# Changing a nanobody against an anti-sigma factor antagonist

Target, an anti-sigma factor antagonist from the FCB group: MSISTHEKDGVVILEPEGKIMGGPEATELRNRLYELISTDNKKVVIDLSHVEWMNSTGLGILISGMTSLRNNEGELKLANISEKVANLFEITKLDNVFEAYDSADDAVGSFA

Starting nanobody, numbered sequentially: EVQLVESGGGLVQAGGSLRLSCVASGITIEKAILAWYRQPPGNERDWVATIIQGFPFYADSVKGRFTVSRDNAKNTLYLQMNSLEPEDTATYYCWDVYHRIWGQGTLVTVSS

The predicted pose of the binder on its target:
């Protein structure tokens, strides 16, 4: 599955779909983040509105991307976190680790 | 059957160090979300640290003093505790987030 990608106001927005659990969806997200960081993209939003579920592999991909972007003077922000994903962040104590927004537009605006 | 067994607790003087171990069976810790919690005498369990895909996260009260790590080959989670204070006195528990399984706990007592 290919991840829909677009750009708004200098921010790259990734729109993964499905279950991010170590299968093709997770591999594609990991590869796409690597490509963005390798081509000096510093402002990345991941729109989670179409993500049904994720496990520790999915969380690891997000954490790795955030860490890599911060090491390159960038930032990874999240948008449209479902109730299930928000609960996962709470029980794993990640609720204050990621910058999360109610919409992709809000996340993009936060880079201003 | 998932089991977590903590060890390494004991009595230590303030300023001292201890390393706790949590041996897991029935799961592969590399893919798990594992956490350390502690329960001071007469109090509720407090979160200490979480490790997700090798990435550690800490409560503010232990940052810089405690280090969580793992040895995937031994299926073992560690908590290295340095610069211990009497307030660190507690029973320390290993927690598997997905399976909701606690270990039996290991007592750490820090004397002034």
């Amino acid at each position: 599955m290919s991840i829909s990608t677009h750009e708004k106001d200098g921010v790259v927005i990734l729109e993964p779909e499905g279950k991010i659990m170590g299968g093709p969806e997770a591999t594609e997200l990991r590869n796409r983040l690597y490509e963005l960081i390798s081509t000096d993209n510093k402002k990345v939003v991941i729109d989670l509105s179409h993500v049904e579920w994720m496990n520790s592999t999915g969380l690891g991909i997000l954490i790795s991307g955030m860490t890599s972007l911060r090491n390159n003077e960038g930032e990874l922000k999240l948008a449209n976190i479902s109730e299930k994903v928000a609960n996962l962040f709470e029980i794993t104590k990640l609720d204050n680790v990621f910058e999360a927004y109610d919409s992709a537009d809000d996340a993009v605006g936060s880079f201003a | 059957e998932v089991q977590l067994v903590e060890s390494g607790g004991g009595l230590v003087q303030a300023g001292g160090s201890l390393r706790l171990s949590c041996v897991a069976s029935g799961i592969t810790i590399e893919k798990a979300i594992l956490a350390w919690y502690r329960q001071p005498p007469g109090n509720e369990r407090d979160w200490v640290a979480t490790i997700i895909q090798g990435f550690p996260f800490y409560a503010d009260s232990v940052k810089g003093r405690f280090t969580v790590s793992r040895d995937n080959a031994k299926n073992t989670l560690y908590l290295q505790m340095n610069s211990l204070e009497p307030e660190d006195t507690a029973t320390y528990y290993c927690w598997d987030v997905y399976h909701r399984i606690w270990g039996q706990g290991t007592l750490v007592t820090v004397s002034s």

All structures and outcomes here were computed rather than measured, with designs judged at their predicted interfaces.

## Ile33Ala + Thr50Ser

The binder's Ile33, in CDR1, packed against target Ser56 and Thr92, while its Thr50, in CDR2, grazed target Thr92 and Lys93. Shortening both put the design behind the starting nanobody in the prediction. No reliable pose emerged, perhaps because the smaller side chains left a gap over target Thr92.

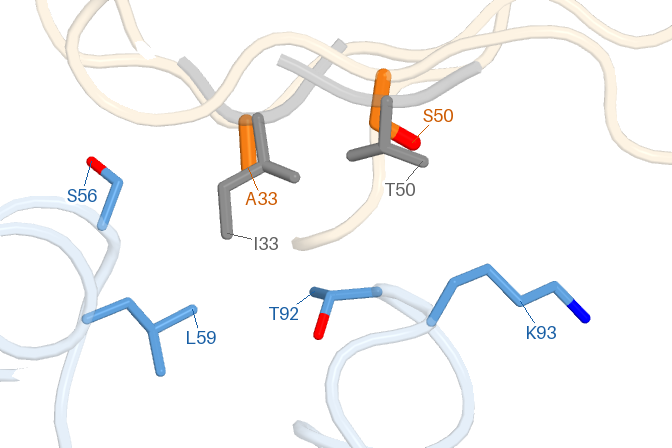
Ile33Ala + Thr50Ser near target Ser56, Thr92 and Lys93, with old side chains gray, new ones orange and target residues blue. The close-ups each come from a single predicted structure, whose polar contacts are dashed; a bond that most other predictions lack is treated as absent in the text.

## Ile33Gln + Gln53Ser + Tyr98Asn

Besides Ile33, this design changed Gln53 (CDR2), which lay against target Ser56, Thr57 and Gly60, and Tyr98 (CDR3), which touched target Asn55 and Leu88 and hydrogen-bonded to the Ser56 backbone. It came out behind in the prediction, with its placement uncertain. Trading two largely hydrophobic side chains for amides may have cost packing.

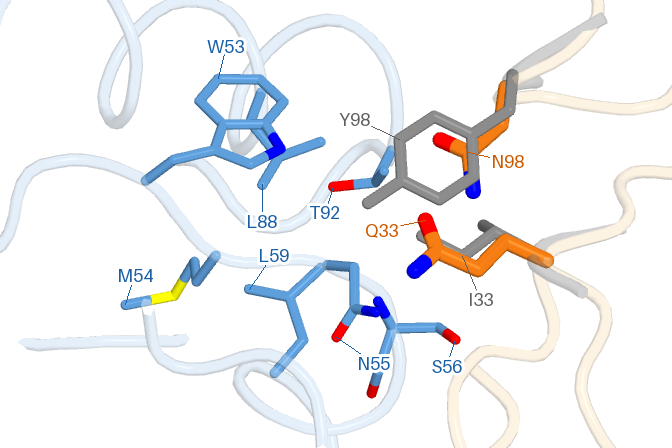
Tyr98Asn and Ile33Gln, overlaid on the earlier pose, near target Asn55, Ser56, Leu88 and Thr92.

## Ile33Val + Phe55Trp + Tyr98Gln

Ile33 and Tyr98 changed again, along with Phe55, a CDR2 residue resting on the target's helical Ile63 and Ser64. The prediction placed this design behind, so the starting nanobody remained the current lead. Without a dependable pose, lost packing could not be distinguished from crowding by tryptophan.

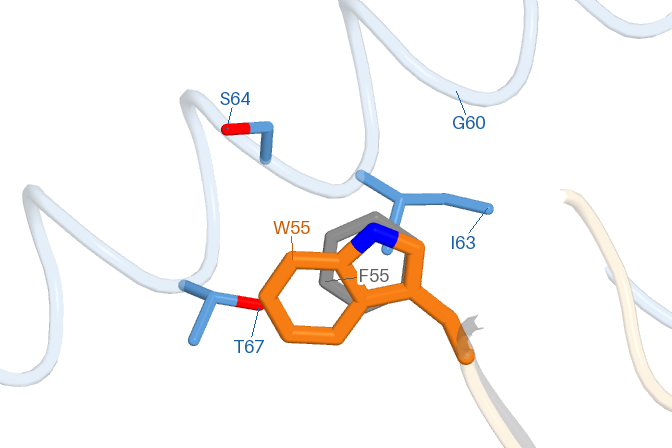
Phe55Trp beside target Gly60, Ile63, Ser64 and Thr67.

## Ile52Val + Pro56Gly + His99Asn

In CDR2, Ile52 packed on target Leu59, Ile63 and Leu94. The binder's Pro56 (CDR2) and His99 (CDR3) had no lasting target contacts. This design came out ahead in the prediction and became the current lead.

Val52 kept target Leu59 and Ile63 and exchanged Leu94 for Ser56, while Gly56 and Asn99 still made no steady contact. Binder Thr50 gained a hydrogen bond to the target's Thr92 backbone, and Tyr98 now packed on target Trp53. A smaller side chain and a more flexible loop may have let CDR2 settle differently, though no single change could be credited.

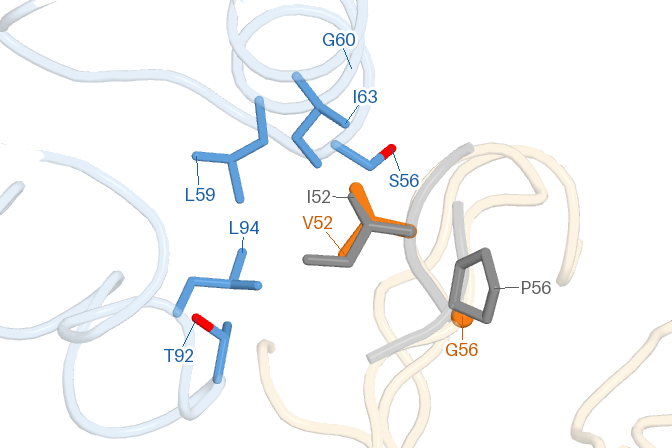
Ile52Val and Pro56Gly near target Ser56, Leu59, Ile63 and Leu94.

## Phe55Tyr + Tyr98Met

In the current lead, Phe55 lay on target Ile63 and Ser64, and Tyr98 on target Trp53. Changing both moved the design far ahead in the prediction, making it the current lead.

Tyr55 kept the same partners, so its contacts revealed no advantage for the added hydroxyl. Met98 touched both Trp53 and Leu88 of the target. Its flexible, nonpolar chain plausibly fitted these hydrophobic neighbours better than a rigid ring.

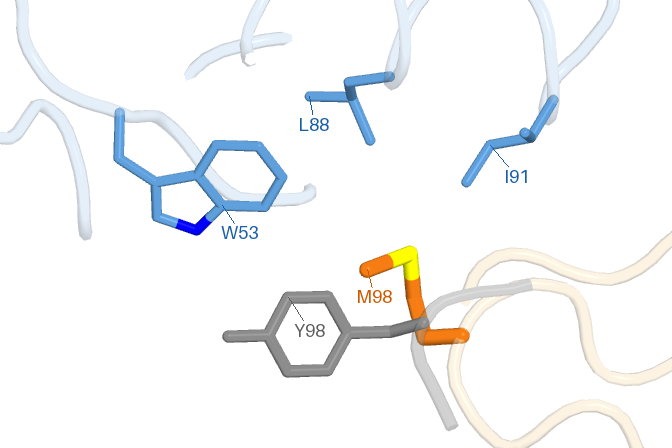
Tyr98Met among target Trp53, Leu88 and Ile91.

## Thr50Val + Phe57Leu + Val97Ile

Thr50 hydrogen-bonded to the target's Thr92 backbone, and Phe57 (CDR2) covered target Ile63, Leu94 and Val97. The binder's own Val97 (CDR3) met target Ile91 and Thr92. This design fell far behind in the prediction and had no trustworthy pose. Valine lacks threonine's hydroxyl and leucine offers less surface than phenylalanine, so either loss could have mattered.

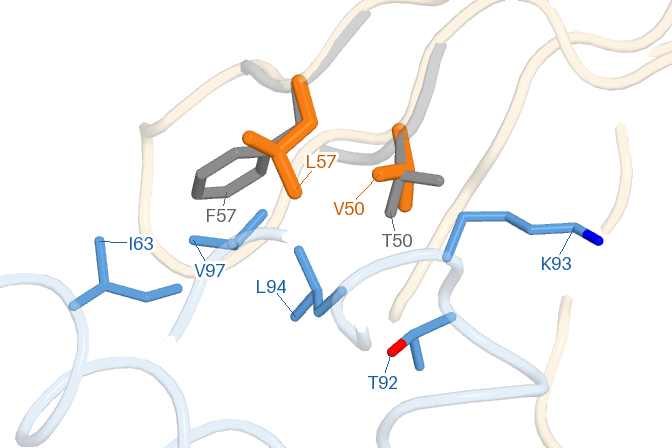
Phe57Leu and Thr50Val, overlaid on the earlier pose, near target Ile63, Thr92, Leu94 and Val97.

## Lys31Gln + Thr50Trp + Met98Tyr

Lys31 (CDR1) bonded through its backbone to target Ser56, Thr50 bonded to target Thr92, and Met98 touched target Trp53 and Leu88. The prediction left this design far behind, without a settled placement. Tyr98 had been accommodated earlier, making bulky tryptophan at position 50 a likelier cause of the lost pose.

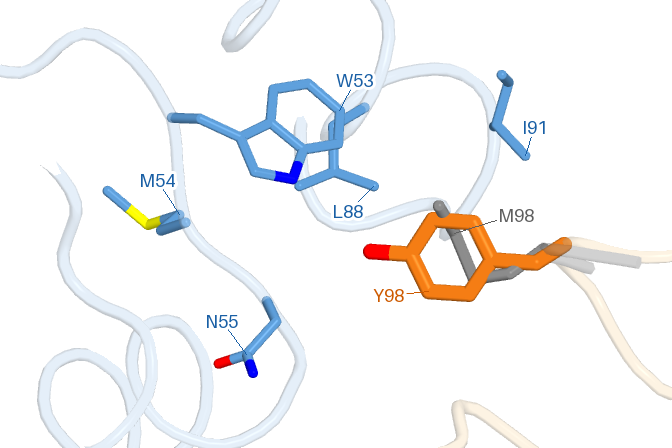
Met98Tyr near target Trp53, Asn55, Leu88 and Ile91.

## Val52Gly + Val97Ile

Binder Val52 packed on target Ser56, Leu59 and Ile63, and binder Val97 on target Ile91 and Thr92. The pair of changes came out far behind in the prediction. No convincing pose formed: glycine may have left a cavity against the helix, or isoleucine may have crowded CDR3.

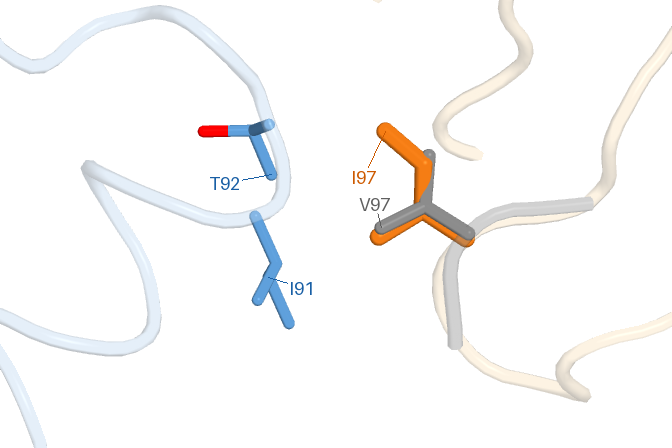
Val97Ile, overlaid on the earlier pose, beside target Ile91 and Thr92.

## Lys31Gln + Ile33Thr + Phe57Trp

Lys31 and Ile33 both contacted target Ser56, Ile33 also reached Thr92, and Phe57 covered the target's Ile63, Leu94 and Val97. In the prediction, this design finished far behind the current lead.

Trp57 kept those partners and added packing and backbone hydrogen bonds with target Thr92 and Lys93. Gln31 retained its backbone bond, and Tyr55 reached target Thr67. However, Thr33 and Gln53 lost target Ser56, and Met98 lost target Trp53. The gains around the larger ring apparently did not repay those losses.

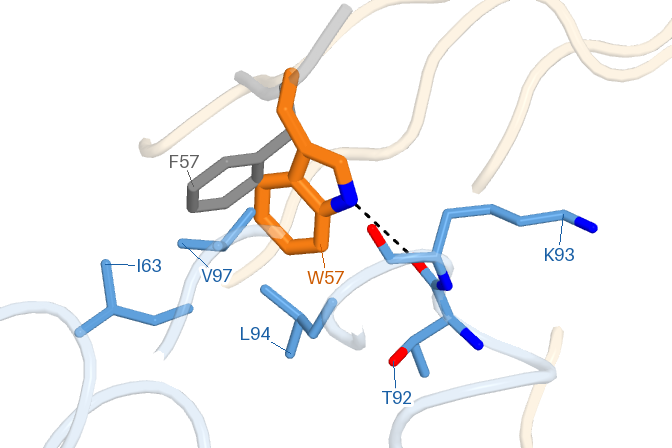
Phe57Trp against target Ile63, Thr92, Lys93, Leu94 and Val97.

## Lys31Asp + Tyr55Phe + Met98Glu

Lys31 bonded to target Ser56, Tyr55 rested on target Ile63 and Ser64, and Met98 met target Trp53 and Leu88. This combination came out behind in the prediction. Asp31 and Phe55 preserved their contacts, but Glu98 held none steadily, suggesting that a carboxylate suited this hydrophobic patch poorly.

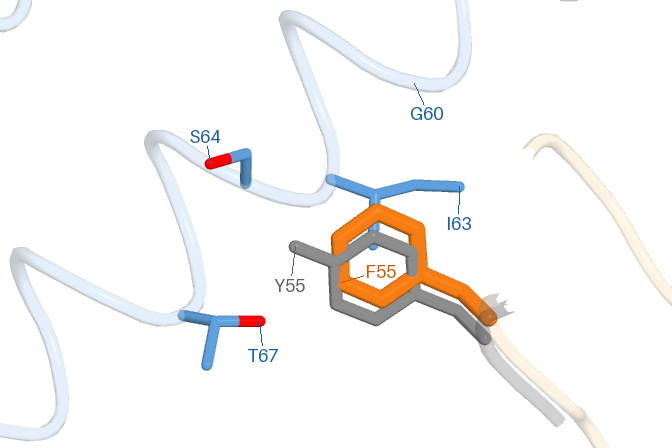
Tyr55Phe near target Gly60, Ile63, Ser64 and Thr67.

## Tyr55Phe + Phe57Tyr

These changes swapped two CDR2 rings that shared target Ile63, with Tyr55 also touching Ser64 and Phe57 also touching Leu94 and Val97. The swap ended behind in the prediction. Phe55 kept its partners, while Tyr57 lost target Val97 and gained Lys93 and a hydrogen bond to the Thr92 backbone. A hydroxyl may be more welcome at position 55 than at 57.

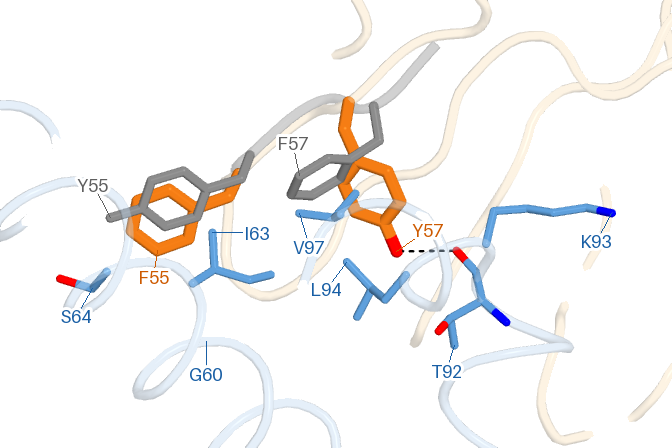
Phe57Tyr and Tyr55Phe near target Ile63, Ser64, Thr92, Lys93 and Leu94.

## Lys31Tyr + Val52Phe + Tyr55Ile

Lys31, Val52 and Tyr55 lined the target helix, together touching its Ser56, Leu59, Ile63 and Ser64. Replacing them sent the design far behind in the prediction, with no clear pose. Phenylalanine may have been too large for position 52, and isoleucine lacked tyrosine's flat face.

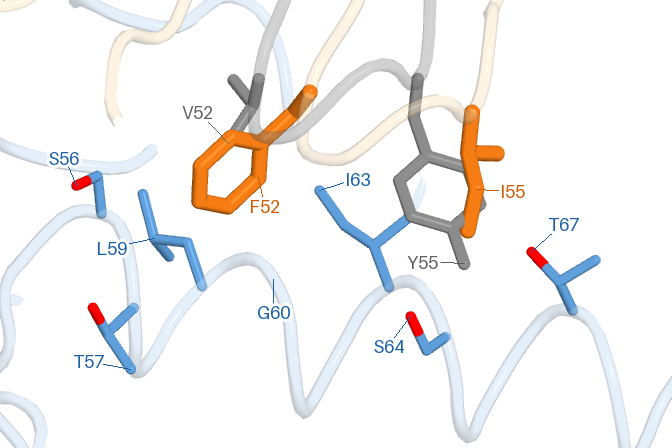
Val52Phe and Tyr55Ile along target Ser56, Leu59, Gly60, Ile63 and Ser64.

## Phe57Leu + Val97Gln

Phe57 covered target Ile63, Leu94 and Val97, while binder Val97 packed on target Ile91 and Thr92. This design, too, landed far behind in the prediction. Its placement was unresolved, possibly because a smaller side chain at 57 and a polar one at 97 weakened two hydrophobic contacts at once.

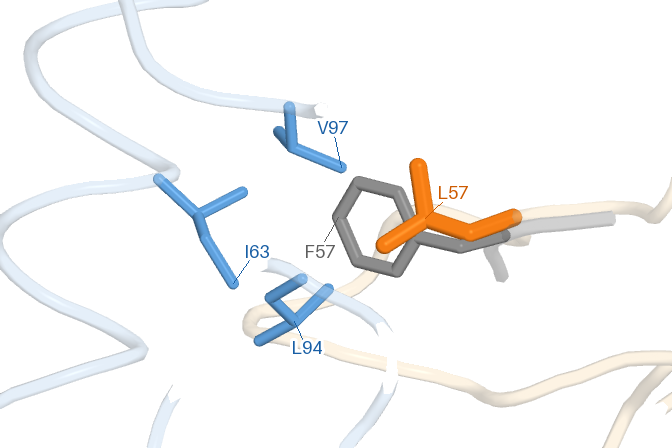
Phe57Leu, overlaid on the earlier pose, near target Ile63, Leu94 and Val97.

## Gln53Asp + Phe57Tyr

Gln53 hydrogen-bonded to target Ser56 and packed on it and Gly60, while Phe57 lay on target Ile63, Leu94 and Val97. The prediction put the design far behind.

Tyr57 kept all those partners, and Tyr55 gained target Thr67. Asp53 stayed on target Gly60 but bonded to Ser64 instead of Ser56. Val52 also lost target Ser56, and Met98 lost target Trp53, suggesting a costly drift along the helix.

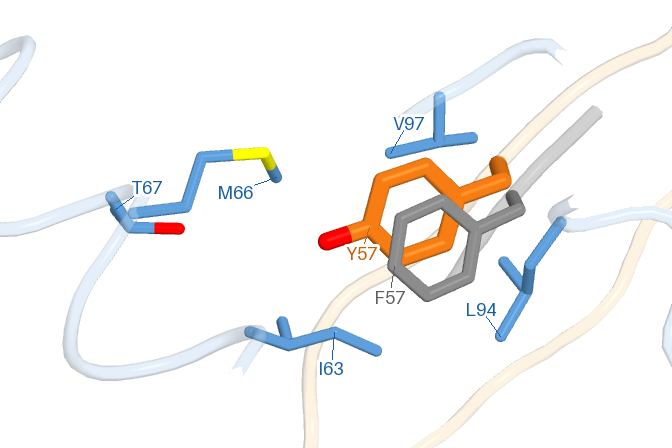
Phe57Tyr near target Ile63, Thr67, Leu94 and Val97.

## Thr50Tyr + Tyr55Phe + Val97Ile

Binder Thr50 and Val97 both contacted target Thr92, with Val97 also on Ile91, and Tyr55 lay on target Ile63 and Ser64. The design came out far behind in the prediction and could not be placed reliably. Phe55 had fitted before, so crowding around target Thr92 seemed the likelier explanation.

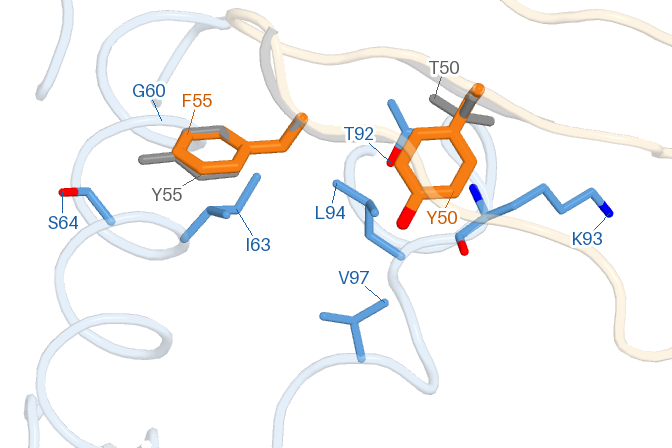
Thr50Tyr and Tyr55Phe, overlaid on the earlier pose, near target Ile63, Ser64, Thr92 and Lys93.

## Val52Phe + Tyr55Leu

Val52 touched target Ser56, Leu59 and Ile63, and Tyr55 touched target Ile63 and Ser64. Moving the aromatic ring from position 55 to 52 left the design far behind in the prediction, with an uncertain pose. Shape probably mattered here as well as hydrophobicity.

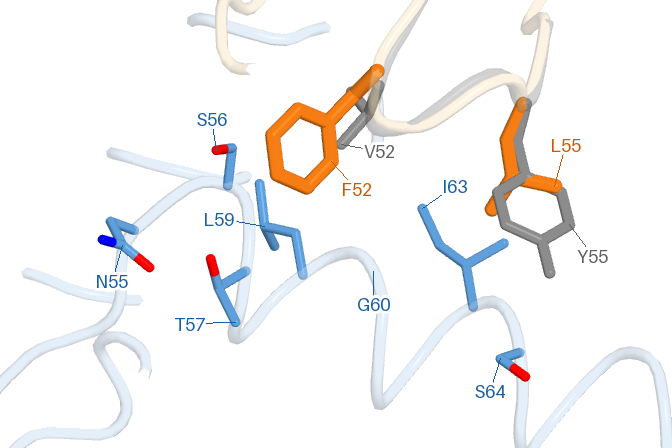
Val52Phe and Tyr55Leu, overlaid on the earlier pose, along target Ser56, Leu59, Ile63 and Ser64.

## Thr50Glu + Tyr55His

Thr50 bonded to the target's Thr92 backbone, and Tyr55 packed on target Ile63 and Ser64. With both replaced, the design dropped far behind in the prediction and lacked a credible pose. Glutamate may have buried a charge, while histidine offered a smaller, more polar ring.

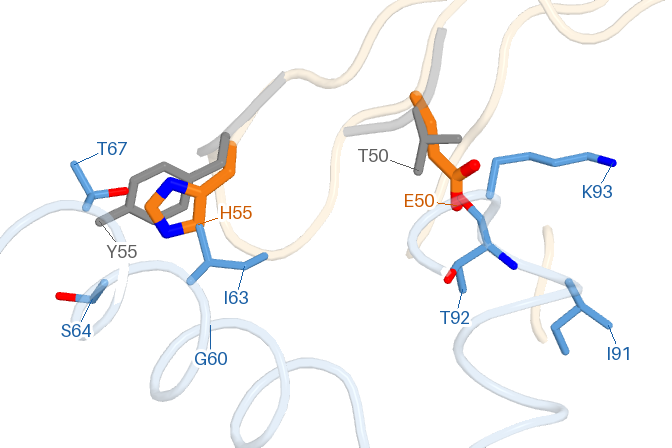
Thr50Glu and Tyr55His, overlaid on the earlier pose, near target Ile63, Ser64, Thr92 and Lys93.

## What the predictions favor

The best design carried Ile52Val + Phe55Tyr + Pro56Gly + Tyr98Met + His99Asn. It came out far ahead of the starting nanobody in the prediction, with a confidently modelled interface.

Final sequence: EVQLVESGGGLVQAGGSLRLSCVASGITIEKAILAWYRQPPGNERDWVATIVQGYGFYADSVKGRFTVSRDNAKNTLYLQMNSLEPEDTATYYCWDVMNRIWGQGTLVTVSS

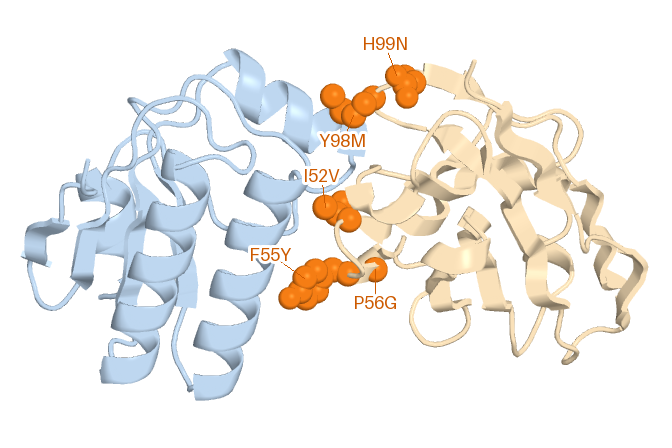
The final complex, with the target pale blue, the binder pale orange and side chains that differ from the start as orange spheres.

Because changes always came in groups, these preferences are inferences. Along the target helix from Ser56 to Ser64, the predictions favor a compact hydrophobic Val52, Gln53 bonded to Ser56, and an aromatic Tyr55 over Ile63. Phe57 suits the target's hydrophobic Ile63, Leu94 and Val97, and flexible Met98 suits its Trp53 and Leu88.

Around target Thr92, they favor the binder's branched Ile33 and Val97 and small, hydrogen-bonding Thr50, with framework Trp47 against target Lys93. Binder position 31 bonds through its backbone, and that bond survived glutamine and aspartate.

The predictions argue against shrinking Ile33, replacing Thr50 or binder Val97, placing glycine or phenylalanine at 52, removing the ring at 55 or 57, and putting a charge at 98. They also argue against gaining contacts elsewhere at the expense of target Ser56 and Trp53.